# A nanobody against the lipoprotein LpqH, one mutant at a time

The starting design is a nanobody (VHH) that lies across several strands of LpqH from *Mycolicibacterium monacense*, with its framework against a neighboring loop. All structures and outcomes here are computed predictions, and none has been tested experimentally.

Target: MNDTAVASLVPRCERRQKYLSVRAGNSRGEITGVLDVGGARPVAKWVKIRDLGGFSGDFWEGGVGSIKTVRNDGDTTELGGTAYGVYTARPHELAQTARFSFEVQC

Starting design: EVQLVESGGGLVQAGGSLGLSCSASGLTLSLSINGWYRQAPGKQREFVARILVLGTTFYADTVKGRFTISRDNAKNTVYLQMNSLKPEDTAVYYCSSTTPDGIQYWGQGTLVTVSS

Modelled complex:
């Protein structure tokens, strides 16, 4: 999770009006982010992490997690921040915040 | 004041179904990680199910495929649908909510009895 050097992730990008959905995943886990790209700067709306580095968690613009990096220039999208979640092997334990960073070529 | 109130418990025959609800006040469930735990007489409390802020779910192996956790954000309520119940599911079921600031809240519990 904090180590986002990810071999074999398959990127997929979809744009619907001002919203850009980016996702990257493999057979083990995935990360999805949605950005509002209609303004002068992109704004991350949410990020869902599922079983990447054993972590599953969420960023939500409305008050869960945080964003440090949001870039959308040309075909490249980069997102980084913190997400609130659990480790998949022990989902009953106290929730934790984890850092994430990912970059995809669309 | 934060309150979590469970409802829907009762007596049910083995093989039957039962739906539990947990209503929250003083707390927005859609900004929390929500869960269900249970405790049978003489046993330690055990994890049943959890739902993350954006809807990813987890289940204990003993209930996987039979129980479903869900959340209705408009009603500020989390649910546990229990199908194919067994006598071993007999327990007091507790709702839990954990906020991003690390505070964990618990309900008072609702009793589920599964008769053979």
């Amino acid at each position: 999770m904090n180590d986002t050097a990810v071999a074999s992730l398959v990127p997929r990008c979809e744009r619907r009006q001002k919203y850009l959905s980016v996702r990257a995943g493999n057979s083990r886990g995935e990360i999805t982010g949605v950005l509002d790209v209609g303004g002068a700067r992109p704004v991350a709306k949410w990020v869902k992490i599922r079983d990447l580095g054993g972590f599953s968690g969420d960023f939500w613009e409305g008050g869960v997690g945080s964003i440090k990096t949001v870039r959308n220039d040309g075909d490249t999208t980069e997102l980084g921040g913190t997400a609130y979640g659990v480790y998949t092997a022990r989902p009953h334990e106290l929730a934790q915040t984890a850092r994430f960073s990912f970059e995809v070529q669309c | 004041e934060v309150q979590l109130v469970e409802s829907g418990g009762g007596l049910v025959q083995a093989g039957g179904s039962l739906g539990l609800s947990c209503s929250a006040s003083g707390l927005t469930l859609s900004l929390s990680i929500n869960g269900w735990y249970r405790q049978a007489p003489g046993k330690q409390r055990e994890f049943v199910a959890r739902i993350l802020v954006l809807g990813t779910t987890f289940y204990a192996d003993t209930v996987k495929g039979r129980f479903t956790i869900s959340r209705d954000n408009a009603k500020n309520t989390v649910y546990l649908q229990m199908n194919s119940l067994k006598p071993e599911d007999t327990a007091v079921y507790y709702c839990s909510s954990t906020t991003p600031d690390g505070i964990q809240y618990w309900g008072q519990g609702t009793l589920v009895t599964v008769s053979s």

Numbering is sequential along each chain, with no antibody scheme applied. CDR2 sits centrally: Leu52 rests on target Ser56 and Val86, while Val53 and Leu54 make backbone hydrogen bonds to the strands. CDR1 reaches target Trp60 and Tyr84, and CDR3 runs alongside that same tyrosine. Binder Tyr37, Phe47, Arg50 and Phe58 meet the target loop around Pro91 and His92. Each mutant is built on the running best and compared with it.

## The strand face around target Val86 and Tyr84

L52K puts a lysine in place of the leucine that covers target Ser56 and Val86. Predicted affinity falls sharply, and the nanobody can no longer be placed reliably. The likely cause is a charge forced into a spot where leucine offers the valine a nonpolar partner.

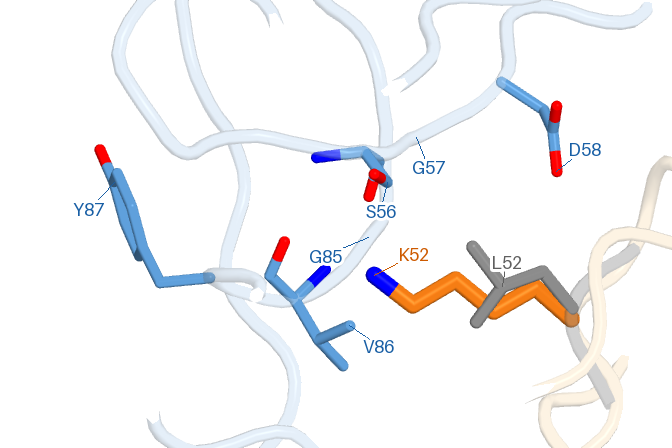
L52K laid onto the earlier pose near target Ser56 and Val86, with the old side chain gray, the new one orange and target residues blue. Dashes in these pictures mark polar contacts in a single prediction; the description keeps to bonds found in a majority of the models.

I33T+T99Q alters Ile33, which lies on target Tyr84 and Gly85, and Thr99, whose backbone bonds to Tyr84. The calculation strongly disfavors the pair. Gln99 keeps the backbone bond, and Thr33 touches target Tyr84 and Ala95 but leaves Gly85. Binder Arg50 and Val53 even gain some packing. A smaller, more polar residue at 33 may cover the strand poorly, but the two replacements cannot be separated.

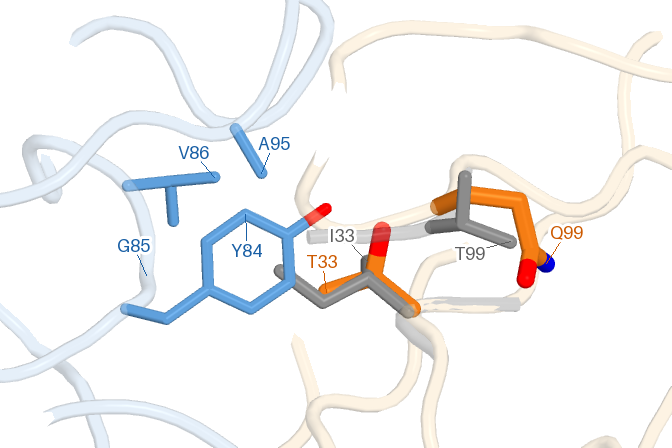
I33T+T99Q beside target Tyr84, Gly85, Val86 and Ala95.

L52H+T99A changes the leucine over target Ser56 and Val86 together with the threonine bonded to target Tyr84. The result is a large predicted loss, with no dependable binding pose. Given the lysine result, the polar ring at 52 is a reasonable suspect, though Ala99 could contribute.

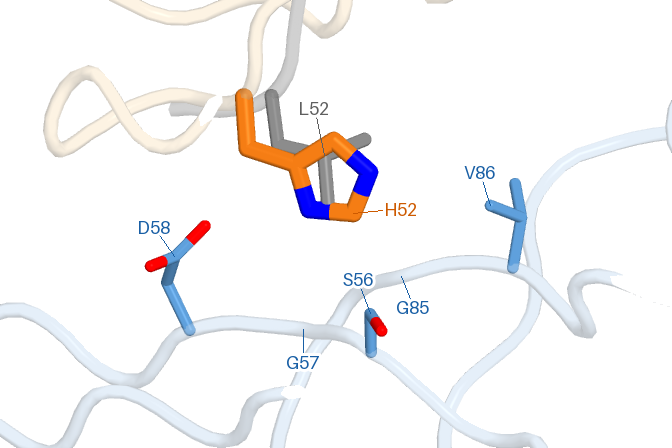
L52H near target Ser56, Asp58 and Val86.

## CDR2 across target Trp46, Asp58 and Ser56

Binder Leu54 lies against target Trp46, Lys48 and Asp58, and its backbone bonds to the latter two. With L54M, predicted affinity is essentially unchanged, so leucine stays. Methionine preserves all these contacts, with some added packing from binder Leu31 and Val53. A flexible, nonpolar chain of similar volume apparently does the same job.

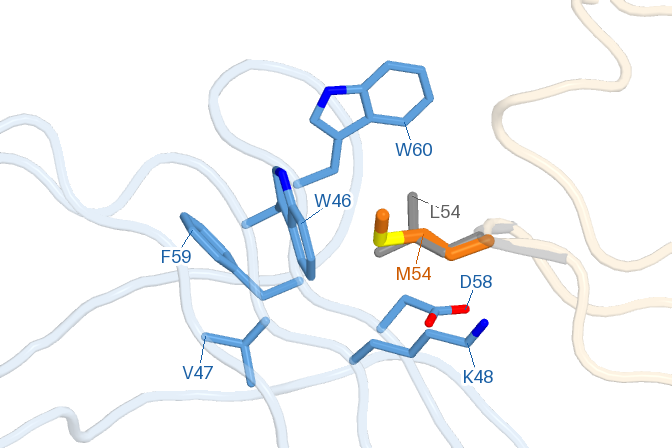
L54M among target Trp46, Lys48, Asp58 and Trp60.

L54Y offers a tyrosine to the same patch of target Trp46, Lys48 and Asp58. This mutant is far inferior by the score, and its placement becomes uncertain. Since methionine is tolerated, the rigid ring is probably too bulky, and making room for it could strain the backbone hydrogen bonds.

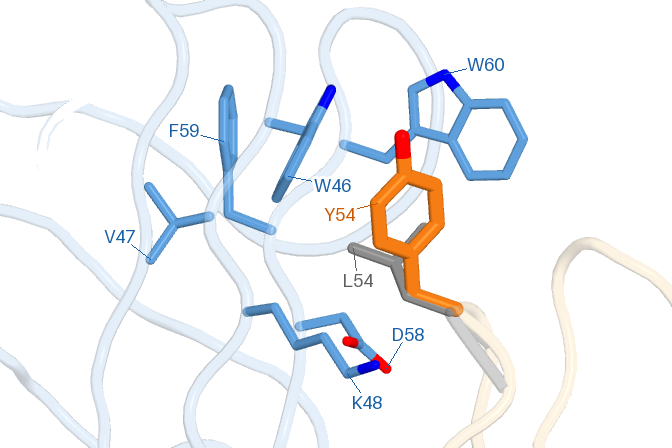
L54Y with target Trp46, Lys48, Asp58 and Trp60.

L52R swaps the leucine on target Ser56 and Val86 for arginine. It is computed to be very unfavorable, and no convincing complex emerges. Target Asp58 is close by, yet neither arginine nor lysine seems able to use it to offset the cost of burying a long, charged side chain.

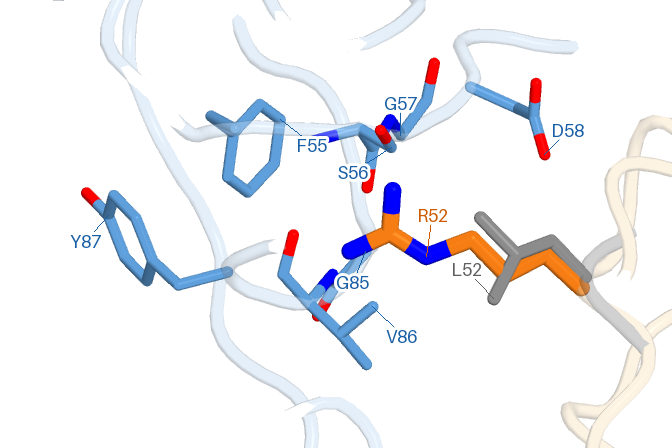
L52R laid onto the earlier pose near target Ser56, Asp58 and Val86.

## The flanks at target Trp60 and Tyr84

L31V shortens the CDR1 leucine that touches target Trp60 and Val64. The calculation rates it about level, and it is not kept. Val31 holds on to Trp60 and meets target Gly63 instead of Val64, while binder Ser30 also comes against Trp60. This edge seems able to adjust around a smaller aliphatic residue.

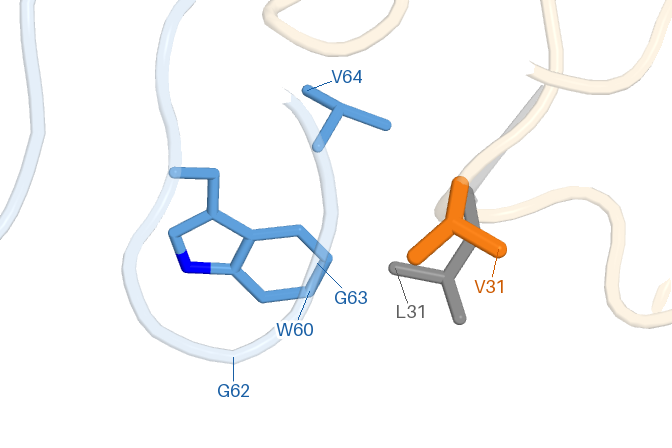
L31V next to target Trp60, Gly63 and Val64.

T99V+Q104E changes CDR3 at Thr99, whose backbone bonds to target Tyr84, and at Gln104, which has no consistent partner. Predicted affinity rises, and this mutant becomes the running best. Val99 keeps the bond, and Glu104 still makes no lasting contact. Meanwhile binder Thr98 gains another hydrogen bond to Tyr84, and binder Val53 reaches target Trp60. Valine favors an extended backbone and may steady the loop, but the added negative charge could matter too, so neither replacement gets sole credit.

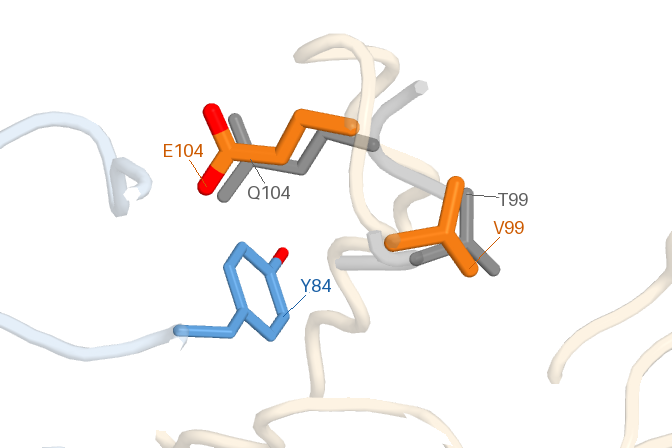
T99V+Q104E shown with target Tyr84.

L31F+L52Q enlarges Leu31, now resting on target Gly63, and puts an amide where Leu52 meets target Ser56 and Val86. A large predicted loss follows, and the pose is too uncertain to interpret. Gln52 would fit the pattern of polar residues faring badly there, although Phe31 is not tested alone.

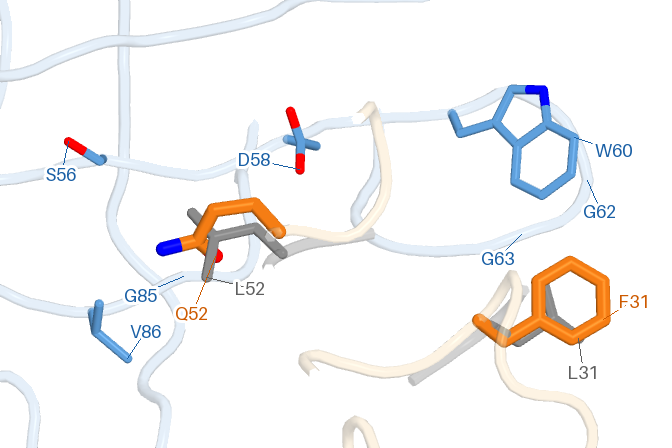
L31F+L52Q with target Ser56, Trp60, Gly63 and Val86.

## The CDR2 rim and the target's Pro91 loop

T56D places an acid where binder Thr56 only grazes target Lys48. The score hardly moves, and threonine is retained. Asp56 does form a salt bridge with the target's Arg50 (distinct from the binder's Arg50). At an interface rim, such a pair may only repay the cost of taking water away from both charges.

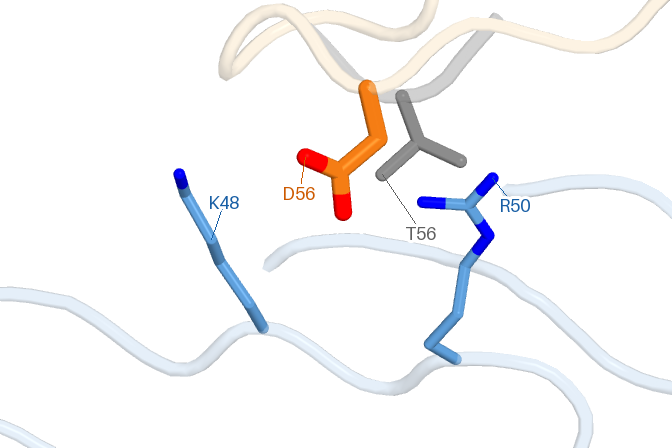
T56D near target Lys48 and Arg50.

R50K+L54V replaces binder Arg50, which hydrogen bonds to the backbone of target Pro91 and Glu93, and Leu54, which now lies on target Trp46, Asp58 and Trp60. The pair is heavily disfavored by the calculation, leaving no trustworthy pose. Lysine is less able to bridge backbone carbonyls and valine has less reach than leucine, so either could be responsible.

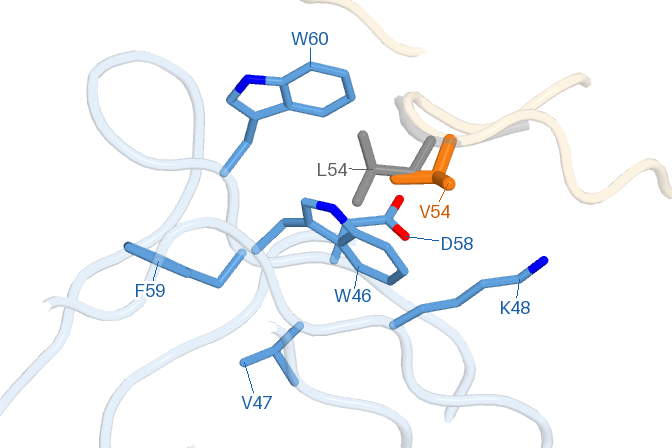
L54V beside target Trp46, Lys48, Asp58 and Trp60.

R50T changes only the binder arginine that holds target Pro91 and Glu93. Predicted affinity falls steeply. Thr50 merely brushes Pro91, the arginine's bonds to the loop are gone, and binder Thr98 loses its extra bond to target Tyr84. The loop appears to need a long hydrogen bond donor here.

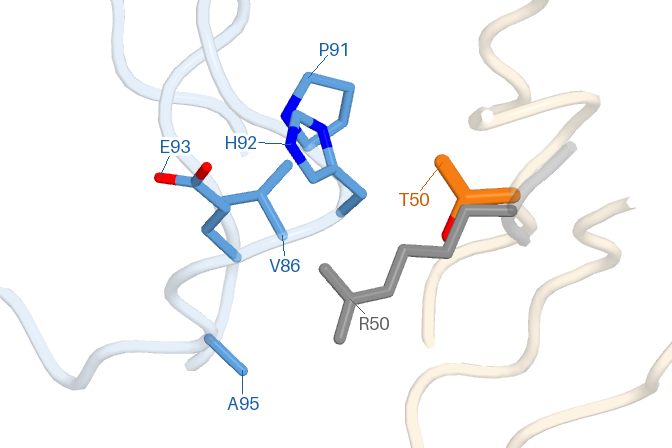
R50T facing target Pro91, His92 and Glu93.

## CDR3 and CDR1 side chains

T98S removes a methyl group from Thr98, which bonds to target Tyr84 through both backbone and side chain. This is computed to be favorable, and it joins T99V+Q104E in the running best. Ser98 keeps only the backbone bond, so the contacts do not explain the gain. Perhaps the smaller residue lets the loop settle more easily.

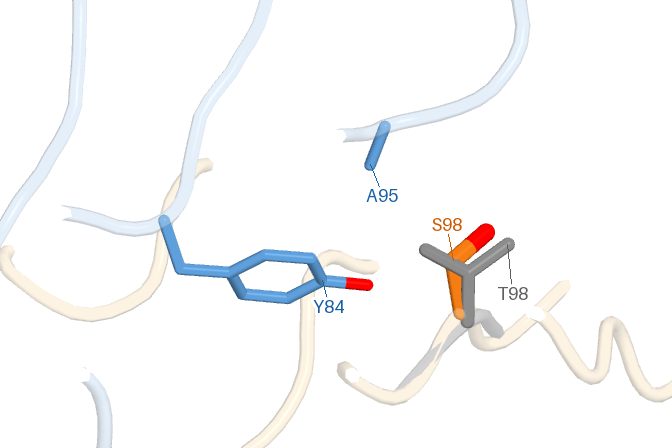
T98S with target Tyr84 and Ala95.

S32A takes the hydroxyl off a CDR1 serine that has no regular contact with the target. The calculation shows no real preference, and serine stays. Ala32 finds no partner either, suggesting that this hydroxyl matters little to the interface or the loop's shape.

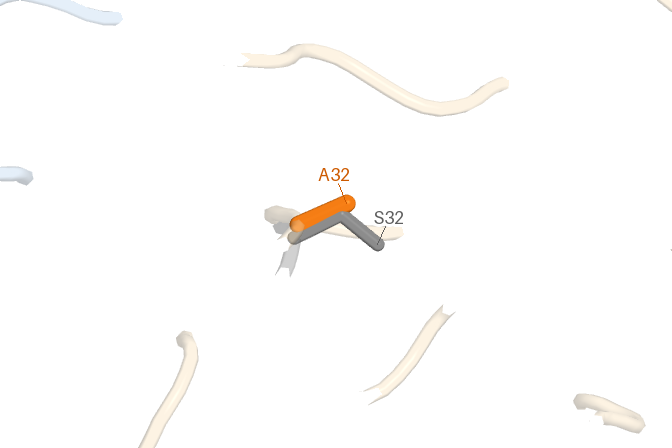
S32A, with no target residue close enough to be drawn.

## The CDR2 core over the strands

L54N+E104H alters Leu54, nestled among target Trp46, Lys48, Asp58 and Trp60, and Glu104, which just skims target Leu94. By the score it is far inferior, and the model cannot settle on a complex. Asparagine would give up nonpolar packing against the tryptophans, a plausible cause, though losing the charge at 104 may also count.

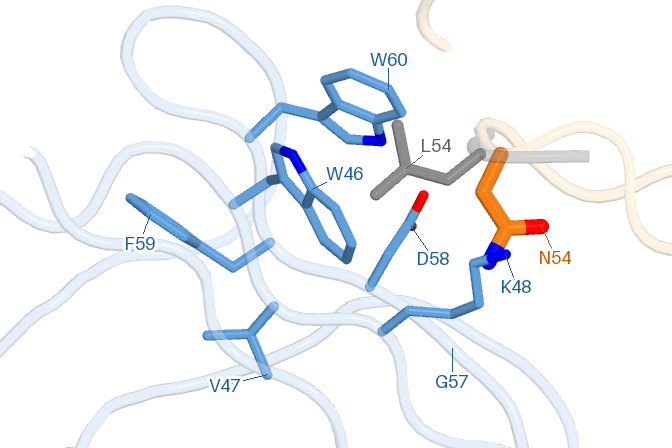
L54N amid target Trp46, Lys48, Asp58 and Trp60.

V53H+V99M replaces Val53, which lies on target Asp58, Trp60 and Val64, and Val99, whose backbone bonds to target Tyr84. The predicted loss is large. Both new residues keep their backbone bonds, but His53 trades Trp60 for Tyr84. Binder Leu54 also leaves Trp60, and binder Ser98 loses its bond to Tyr84. One or both larger side chains may be nudging their neighbors out of position.

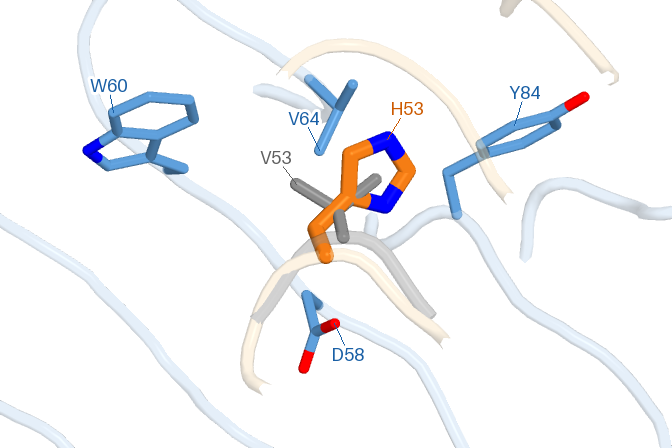
V53H with target Asp58, Trp60, Val64 and Tyr84.

L52F puts an aromatic ring where leucine meets target Ser56 and Val86. The calculation disfavors it by a wide margin. Phe52 keeps those partners and adds target Gly57 and Gly85, and binder Arg50 now touches Val86. However, binder Tyr37 and Phe47 lose target His92, and binder Arg50 loses its bond to target Glu93. The ring probably levers the nanobody away from that loop, so position 52 seems to depend on size as well as nonpolar character.

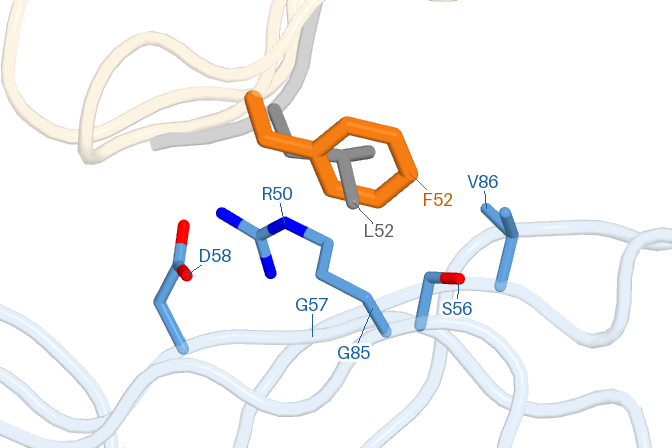
L52F over target Ser56, Gly57, Gly85 and Val86.

## The interface as a whole

The best design overall is T98S+T99V+Q104E, which is far superior to the start by the score and has a confidently predicted interface.

Its sequence: EVQLVESGGGLVQAGGSLGLSCSASGLTLSLSINGWYRQAPGKQREFVARILVLGTTFYADTVKGRFTISRDNAKNTVYLQMNSLKPEDTAVYYCSSSVPDGIEYWGQGTLVTVSS

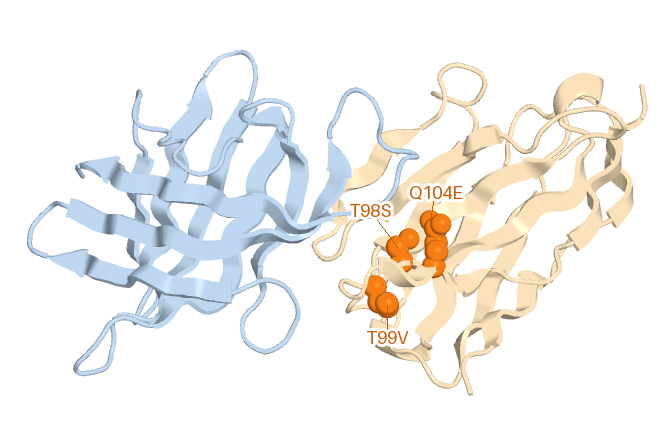
The whole final complex, with the target pale blue, the binder pale orange and side chains that differ from the start as orange spheres.

The predictions favor a closely fitted, aliphatic CDR2 core. That means leucine at 52 over target Ser56 and Val86, valine at 53 against target Trp60 and Val64, and leucine or methionine at 54 beside target Trp46, with the backbone bonds to target Lys48 and Asp58 intact. They also favor holding the target's Pro91 to Glu93 loop with an arginine at binder position 50, supported by the aromatic Tyr37, Phe47 and Phe58.

Around target Tyr84, the preferred design packs with Ile33 and Pro100 and makes backbone bonds from a small Ser98 and from Val99, whose benefit is seen only together with Glu104. The periphery is more forgiving: valine at binder position 31, alanine at 32 and aspartate at 56 make little computed difference.

What the predictions argue against is positive charge or extra bulk at 52, a large ring at 54, and a short side chain at 50. Polar residues at 33, 52, 53 and 54 also look risky, though that evidence comes from double mutants. Extra contact on the strands does not appear to pay if it costs the hold on the loop.